The target is a short-chain dehydrogenase: MTDRRIAVVTGASSGIGRAVARDLAQRGAHVVAAGRRAEQLKELAAEVATAPGRTVPVAGDITLAGHTEELLATAELEWGPADVFVAAAGQGLPGTVLGSDPERWEQLVEVNYLAMLRQLRVVAAEFRERAEADDGARARDIVVIGSTAGRQVSAANPVYGSTKFAVHSLVEALRQEVCRHNIRVTLIEPGFVRSGFQEAAGYDTAWFEAIAEENGPLLVPEDVAEVVGYVIGRPMHVHLDDIRLRPTRQRV

The starting binder is a nanobody (VHH): QVQLQESGGGLVQPGGSLRLSCAASGFTYSFLVRNWVRQAPEKGLEWVSAITYLGIRKYYKDSVKGRFTVSRDNAKNTLYLQMNSLKPEDAAQYYCAKFAGRRIPNLRYRGQGTQVTVSS

Backbone model:
Amino acid sequence: MTDRRIAVVTGASSGIGRAVARDLAQRGAHVVAAGRRAEQLKELAAEVATAPGRTVPVAGDITLAGHTEELLATAELEWGPADVFVAAAGQGLPGTVLGSDPERWEQLVEVNYLAMLRQLRVVAAEFRERAEADDGARARDIVVIGSTAGRQVSAANPVYGSTKFAVHSLVEALRQEVCRHNIRVTLIEPGFVRSGFQEAAGYDTAWFEAIAEENGPLLVPEDVAEVVGYVIGRPMHVHLDDIRLRPTRQRV
Amino acid sequence: QVQLQESGGGLVQPGGSLRLSCAASGFTYSFLVRNWVRQAPEKGLEWVSAITYLGIRKYYKDSVKGRFTVSRDNAKNTLYLQMNSLKPEDAAQYYCAKFAGRRIPNLRYRGQGTQVTVSS
Repeated sequence: MTDRRIAVVTGASSGIGRAVARDLAQRGAHVVAAGRRAEQLKELAAEVATAPGRTVPVAGDITLAGHTEELLATAELEWGPADVFVAAAGQGLPGTVLGSDPERWEQLVEVNYLAMLRQLRVVAAEFRERAEADDGARARDIVVIGSTAGRQVSAANPVYGSTKFAVHSLVEALRQEVCRHNIRVTLIEPGFVRSGFQEAAGYDTAWFEAIAEENGPLLVPEDVAEVVGYVIGRPMHVHLDDIRLRPTRQRV
Repeated sequence: QVQLQESGGGLVQPGGSLRLSCAASGFTYSFLVRNWVRQAPEKGLEWVSAITYLGIRKYYKDSVKGRFTVSRDNAKNTLYLQMNSLKPEDAAQYYCAKFAGRRIPNLRYRGQGTQVTVSS
């Protein structure tokens, strides 16, 4: 792989998305870093200002119509068409069917499922149009951050997990739909990752720290970012399409 | 098939104005259309302006900055170029396009264009 990658990374204001954006910039990719918190994105851009790759922050809400199109256009008009899209935005929700807060269900589905579906449609459409124009001469990568909770039922948060099961289904379906265009659609399925995700979602701090003590050391966002970088760096004919990673001591 | 149709060209005097439109009909992914390019016989193909889908970022060739304004109406799948203070060097066939790069424009996916003529 000899050409500079041009990436859009959603969820880049914190956690896994931020680590991915930073790592890709350090590897020399140009990055559109997207997320809701403009100041956090500006701080990220400043952190990597001396990196080989350039970063442009674009604040916005992934659930709003047109935002994904804005990101793709930004990449093209700044440097050239994106050839990597990393969908790392997501929302957690603690609790079971009986115990979770029903007032949070619709936002969870909107962020984790509907926005994801719209993102995938927009990105796959642009990547396919580009691949047809260049006869599939280069690989293009769509990377989706899933969860082990989308592979096995999580008793503690099955409502959240159901949205991840749905996303895993969409990712495999899209992979099959576009793979003949040399578009690689990749699912990354982390186990427990220590980040601000749990606090933002409202998980019990004592409960999470007990998980961390039992299963730790937990993953950090940089562990996931390294896998993303590895996957998109494979020769065009090689696709690592579904990668599950856990803290070593995490049993389930 | 998908059609891009540019309109709004014409004959104007130096200093005059024109507003170009680019309508996308039957276009499943109209968000891919975001560039204006132009072609004059002696000057070849030139990128002019571009706009992101929500219009948050707008880009202009240096020679048209301050005189041209790009916009879009996504409900109508239409891209616009408001051209003020026109100069003889702006005379060209104008196209909208989905794959026109800022540094190396092309016309592979564009309409028939609309002619802008500037003469006294």

The site is a mostly helical surface formed by two stretches of the target. One runs from G66 to about P81 and sets acidic residues (E69, E70, E76, E78) around a patch made of A73, T74 and L77. The other runs from A125 to A133 and includes E129 and R130. At the start, the binder's CDR2 lies along the first stretch, CDR3 meets the second, and CDR1 reaches both.

Nothing here is measured in a lab: structures are computed, and outcomes are judged from the predicted interfaces. Residues are numbered sequentially along each chain, not by an antibody scheme. Each candidate is built on and compared with the best design so far, called the reference.

## Candidate 1

With F31→P + L54→E + Y109→R, predicted affinity decreases sharply. In the reference, binder L54 rests against target G66 and E70 and makes a backbone hydrogen bond to E70, while binder F31 and Y109 have no stable contacts. The candidate cannot be placed reliably on the target. A glutamate beside target E70 may be repelled, but the other two substitutions could also contribute.

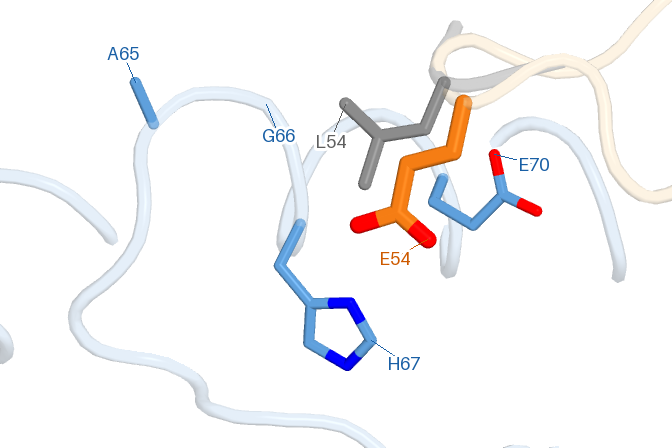
L54→E, with the old side chain in gray, the new one in orange, and target A65, G66, H67 and E70 in blue. In every panel, a dashed line is a polar contact in that particular model; the description keeps to bonds found in a majority of the models.

## Candidate 2

L54→H on its own ranks far lower. Again no dependable binding pose emerges, and here the change at position 54 is sufficient. The more polar, rigid histidine ring probably cannot reproduce leucine's fit against target G66 and E70.

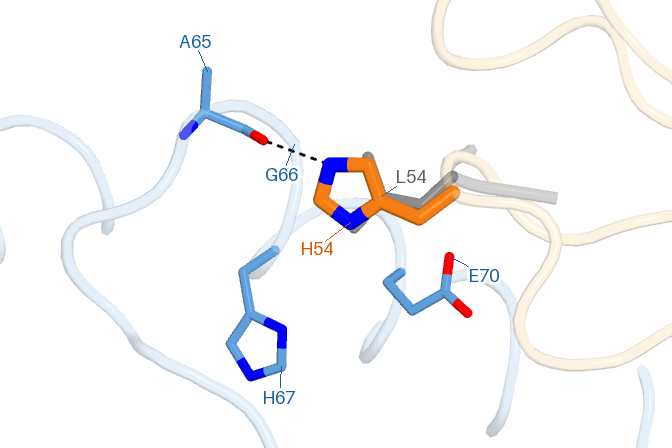
L54→H beside target A65, G66, H67 and E70.

## Candidate 3

R34→L + R57→L + F99→L is predicted to boost binding. Binder R34 touches target A73 and forms a salt bridge with E76, but also sits near the like charge of R130; L34 has no lasting contact. Binder position 57 trades a hydrogen bond to the target's P57 backbone for packing against L77, and keeps T74. Binder F99 lies against target E129 and R130, whereas L99 only grazes R130.

The pose also shifts: binder L32 gains target L72 and A73 and binder V33 gains A73, while binder A50 and T52 lose packing against L77 and E70, respectively. Less charge repulsion and better nonpolar contact are plausible causes, though no single substitution can be credited. All three carry forward into the new reference.

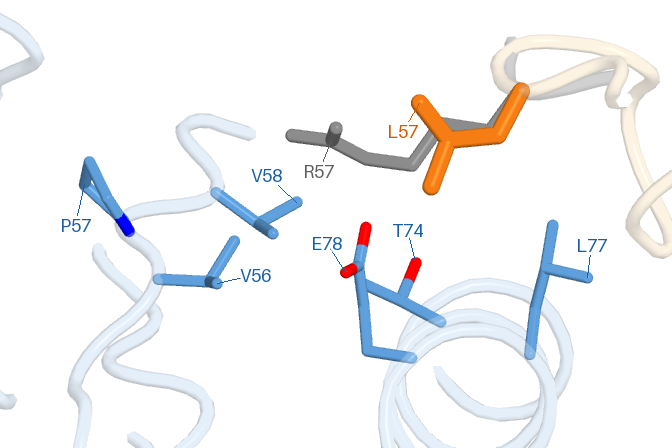
R57→L with target V56, P57, V58, T74, L77 and E78.

## Candidate 4

A100→P + I104→S + P105→L leaves predicted affinity about the same and is not kept. Binder A100 brushes target R130, and P100 brushes target P81 instead. Binder positions 104 and 105 make no steady contact before or after, so there appears to be little to gain or lose.

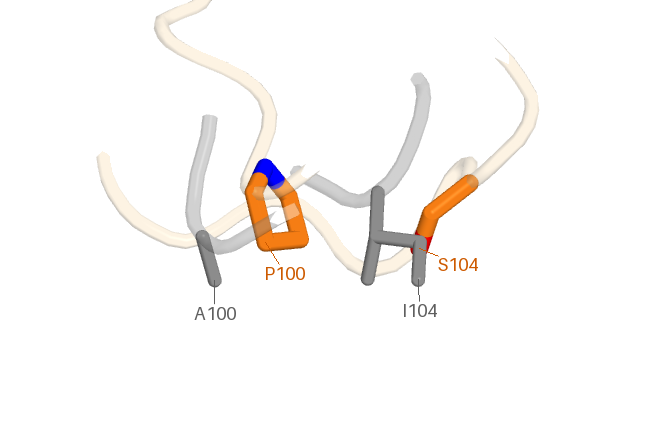
A100→P and I104→S, with no target residue close enough to draw.

## Candidate 5

T52→H is predicted to diminish binding greatly. Binder T52 hydrogen-bonds to target E70 and sits against A73 and L77, a mixed setting suited to threonine's hydroxyl and methyl groups. With histidine, the binder's placement becomes uncertain. The ring is probably too large for this spot.

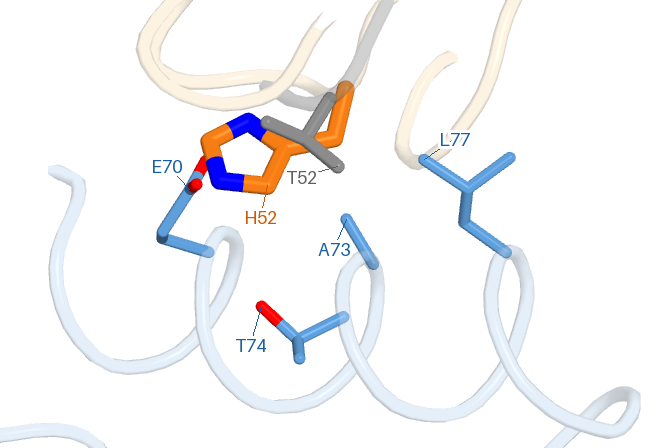
T52→H laid onto the reference pose, with target E70, A73, T74 and L77.

## Candidate 6

L32→K + A50→V + Y53→T ranks lower. Binder K32 keeps leucine's contacts with target E69, L72 and A73 and turns the one with E126 into a salt bridge. Binder V50 meets target L77 more fully than alanine does. Binder T53 loses tyrosine's contact with target G66, but keeps the backbone hydrogen bond to E70 and adds a bond to E69's backbone. Nearby, binder V33 loses target E76.

The new polar bonds may not repay the loss of an aromatic ring or the cost of putting lysine against nonpolar residues, but the contacts do not settle the cause.

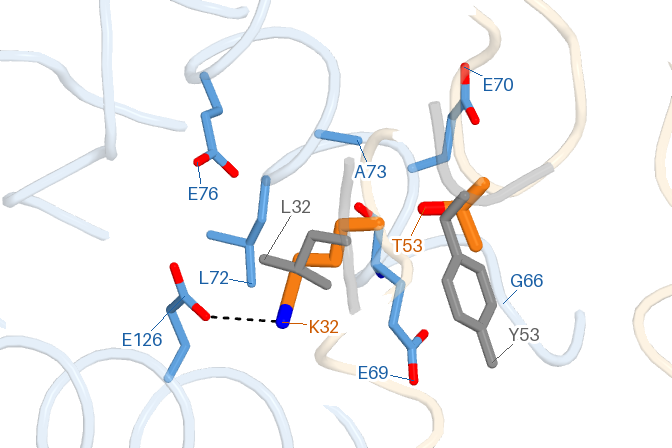
L32→K and Y53→T with target G66, E69, E70, L72, A73, E76 and E126.

## Candidate 7

A100→K makes no appreciable difference to predicted binding, and the reference stays. Alanine's faint contact with target R130 disappears, and the lysine finds no steady partner for its charge.

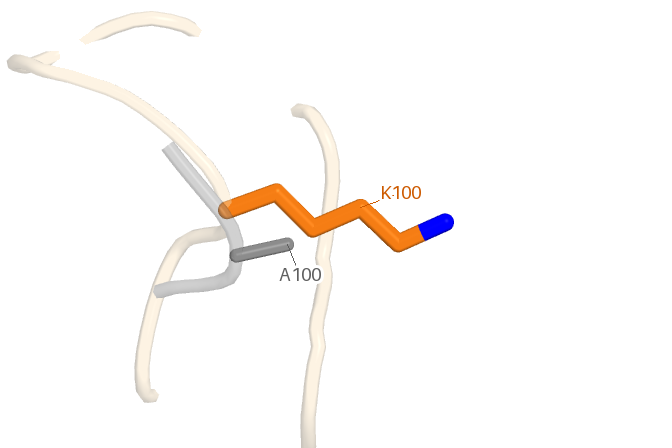
A100→K, with no target residue near enough to show.

## Candidate 8

With R108→L, predicted affinity increases. Binder R108 has no stable contact in the reference, whereas L108 packs against target R130. Other binder residues gain too: K98 forms a salt bridge with target E126, L99 makes a backbone hydrogen bond to R130, and Y109 settles against E129.

Removing a positive charge probably lets CDR3 approach target R130 more easily, and leucine can pack along the carbon portion of an arginine. This candidate becomes the reference.

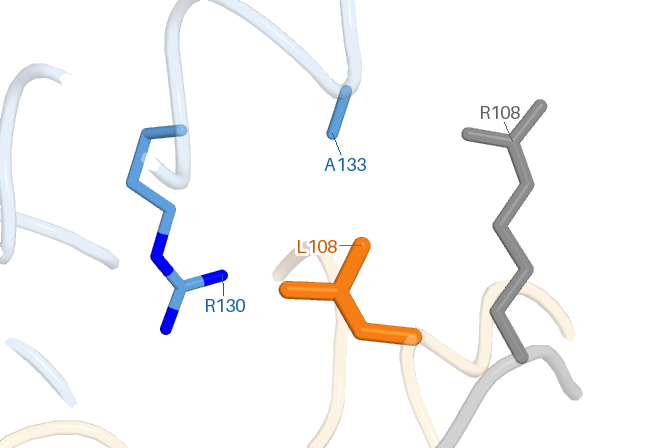
R108→L with target R130 and A133, the old binder laid onto the new pose.

## Candidate 9

I56→G + A100→K + N106→E ranks about level with the reference and is not adopted. Binder position 56 exchanges packing against target E70 for a backbone hydrogen bond to it. Binder position 100 now has a backbone hydrogen bond to target R130 with either side chain, and position 106 stays unengaged. Elsewhere, binder Y29 gains target R121 and V122 while binder L57 loses L77, so gains and losses may cancel.

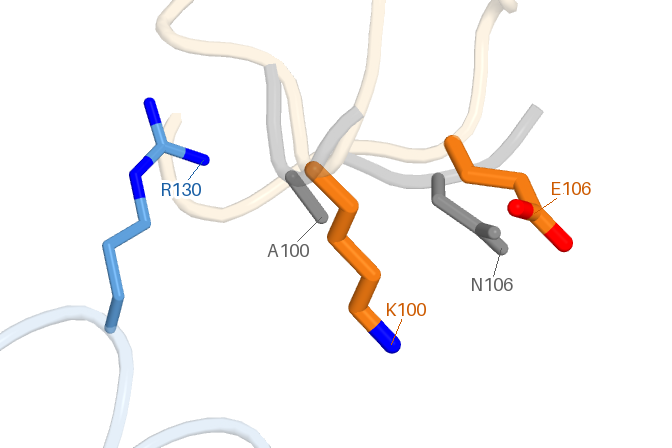
A100→K and N106→E with target R130.

## Candidate 10

A100→K alone, on the current reference, leaves predicted affinity essentially unchanged and is not kept. Alanine and lysine make the same backbone hydrogen bond to target R130. Because that bond uses the main chain, the side chain probably matters little.

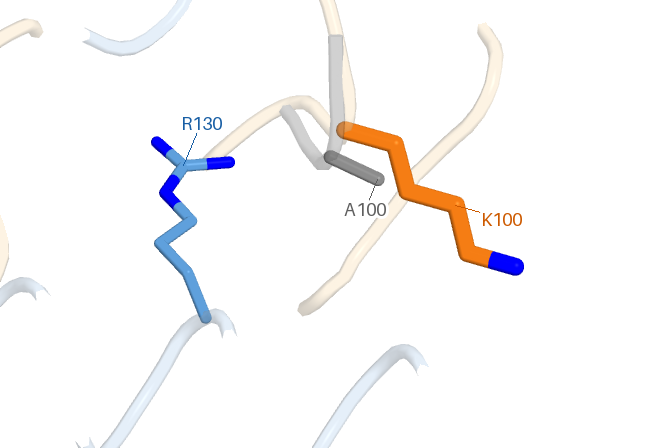
A100→K next to target R130.

## Candidate 11

Predicted binding holds steady with V33→L, so valine stays. Both side chains lie against target A73, E76 and L77. The position seems to have room for one more carbon without benefiting from it.

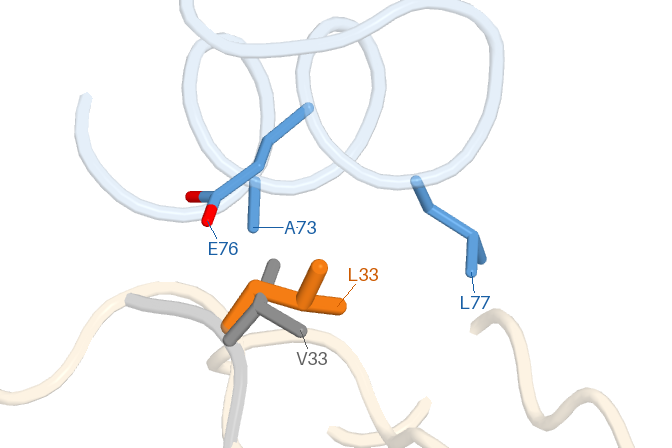
V33→L with target A73, E76 and L77.

## Candidate 12

S30→G + V33→W + L57→I ranks far lower. Binder G30 loses serine's light touch on target E129. Binder W33 keeps valine's partners and adds a hydrogen bond to target E76. Binder I57 holds target T74 but loses L77, and binder T52 moves its packing from L77 to E70.

The bulky tryptophan or the differently branched isoleucine may disturb the fit around target L77, and glycine may loosen CDR1. These effects cannot be separated here.

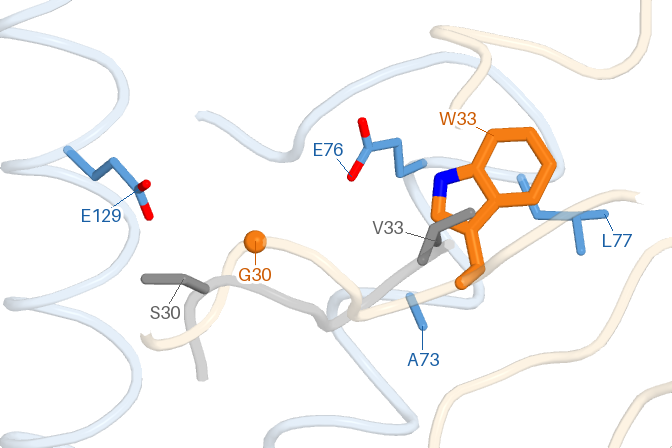
V33→W and S30→G with target A73, E76, L77 and E129.

## Candidate 13

For T52→W + I56→K + L108→E, predicted affinity decreases steeply. In the reference, binder T52 and I56 engage target E70 and binder L108 lies against R130; the candidate has no reliable pose to compare. Crowding by tryptophan would agree with the result for T52→H, although the other substitutions may share responsibility.

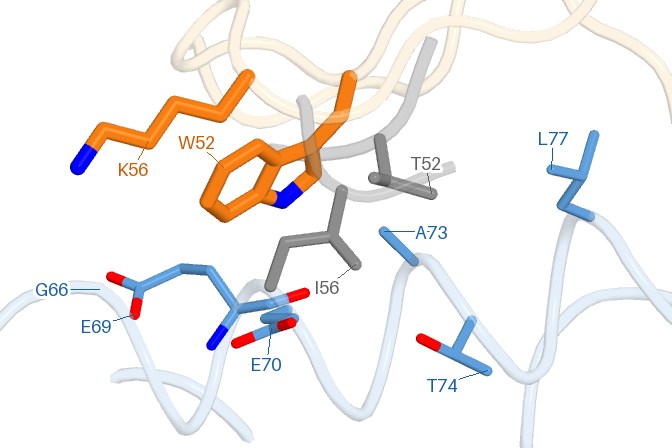
T52→W and I56→K with target G66, E69, E70, A73, T74 and L77.

## Candidate 14

L54→T + Y59→A + G101→F is predicted to diminish binding severely. Binder T54 keeps leucine's contacts with target E70 and adds a hydrogen bond, but no longer covers G66. Binder Y59 packs against target L77 and hydrogen-bonds to E78, whereas A59 hardly reaches L77. Binder position 101 remains marginal, and binder I56 loses target E70.

Thinner packing across CDR2 is a likely explanation. It fits the other replacements of L54, though the loss of Y59 may matter as much.

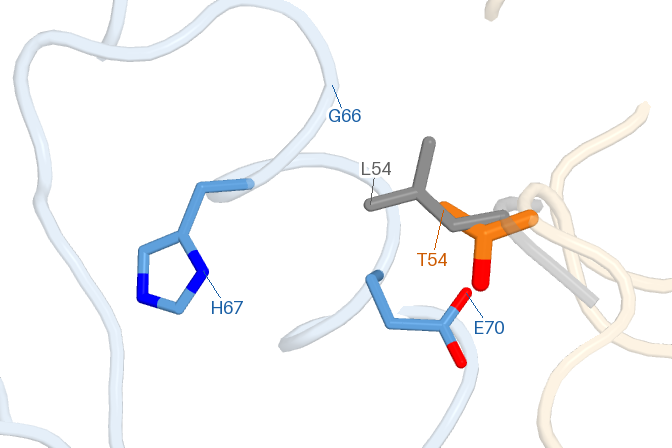
L54→T beside target G66, H67 and E70.

## Candidate 15

L107→A ranks about the same and is not carried forward. Neither side chain makes a persistent contact with the target, which suggests that this position contributes little despite lying next to binder L108.

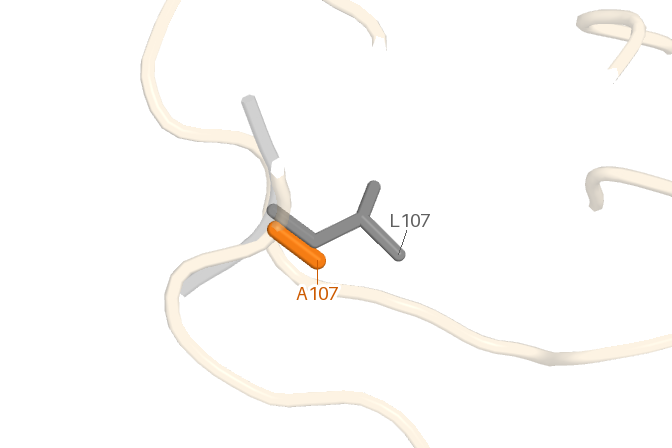
L107→A, with no target residue within drawing range.

## Candidate 16

With A100→P + G101→R + L108→D, predicted affinity decreases. In the reference, binder A100 and L108 engage target R130, and binder G101 skims P81 and R130. None of their replacements holds a steady contact. The binder also loses the K98 salt bridge to target E126, the L99 backbone bond to R130 and the R102 contact with W79.

Proline restricts the backbone and has no amide hydrogen, which may matter more now than in candidate 4, where position 100 has no bond to lose. Aspartate gives up leucine's packing without pairing with target R130. Either could contribute, as could the new arginine.

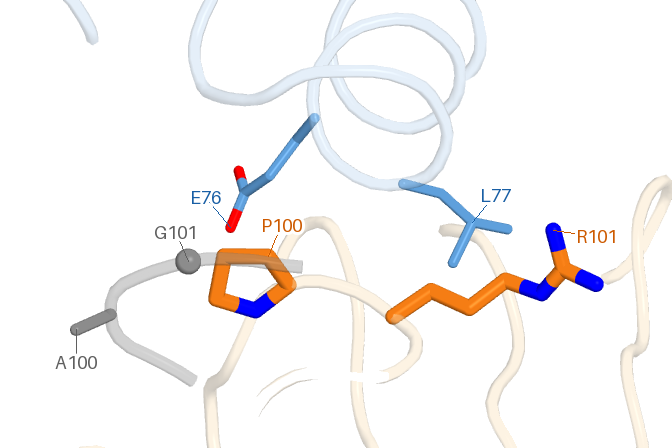
G101→R and A100→P with target E76 and L77, the old binder laid onto the new pose.

## The resulting design

The best design is candidate 8, which carries R34→L + R57→L + F99→L + R108→L. It ranks higher than the start, and its interface is predicted with confidence.

Its sequence is: QVQLQESGGGLVQPGGSLRLSCAASGFTYSFLVLNWVRQAPEKGLEWVSAITYLGILKYYKDSVKGRFTVSRDNAKNTLYLQMNSLKPEDAAQYYCAKLAGRRIPNLLYRGQGTQVTVSS

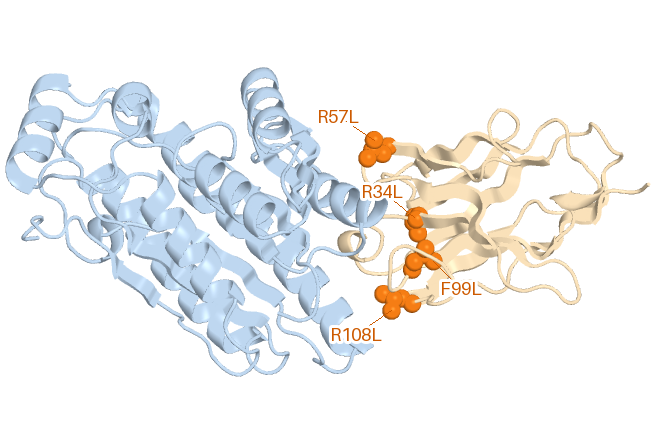
The whole final complex, with the target in pale blue, the binder in pale orange and the side chains that differ from the start as orange spheres.

## What this target wants

Along the target's first stretch, the predictions favor mostly nonpolar side chains with a few well-placed hydrogen bonds. The clearest cases are a small threonine at binder position 52, bonded to target E70, and leucine at 54, covering G66 and E70. Valine or leucine serves at binder position 33. Binder L32, Y53, L57 and Y59 complete this face, though their support comes only from combined substitutions.

Along the second stretch, the predictions favor leucine at binder position 108 against target R130. It is accompanied by backbone bonds to R130 from binder positions 99 and 100, and by salt bridges from binder K98 to target E126 and E129. Binder positions 104 to 107 tolerate the changes tried, and 100 accepts lysine.

The predictions argue against bulky rings at binder position 52, polar replacements at 54 and charged residues at 108, and less certainly against tryptophan at 33 and arginine at 34. An added hydrogen bond or salt bridge does not by itself signal better predicted binding, especially when existing packing is lost.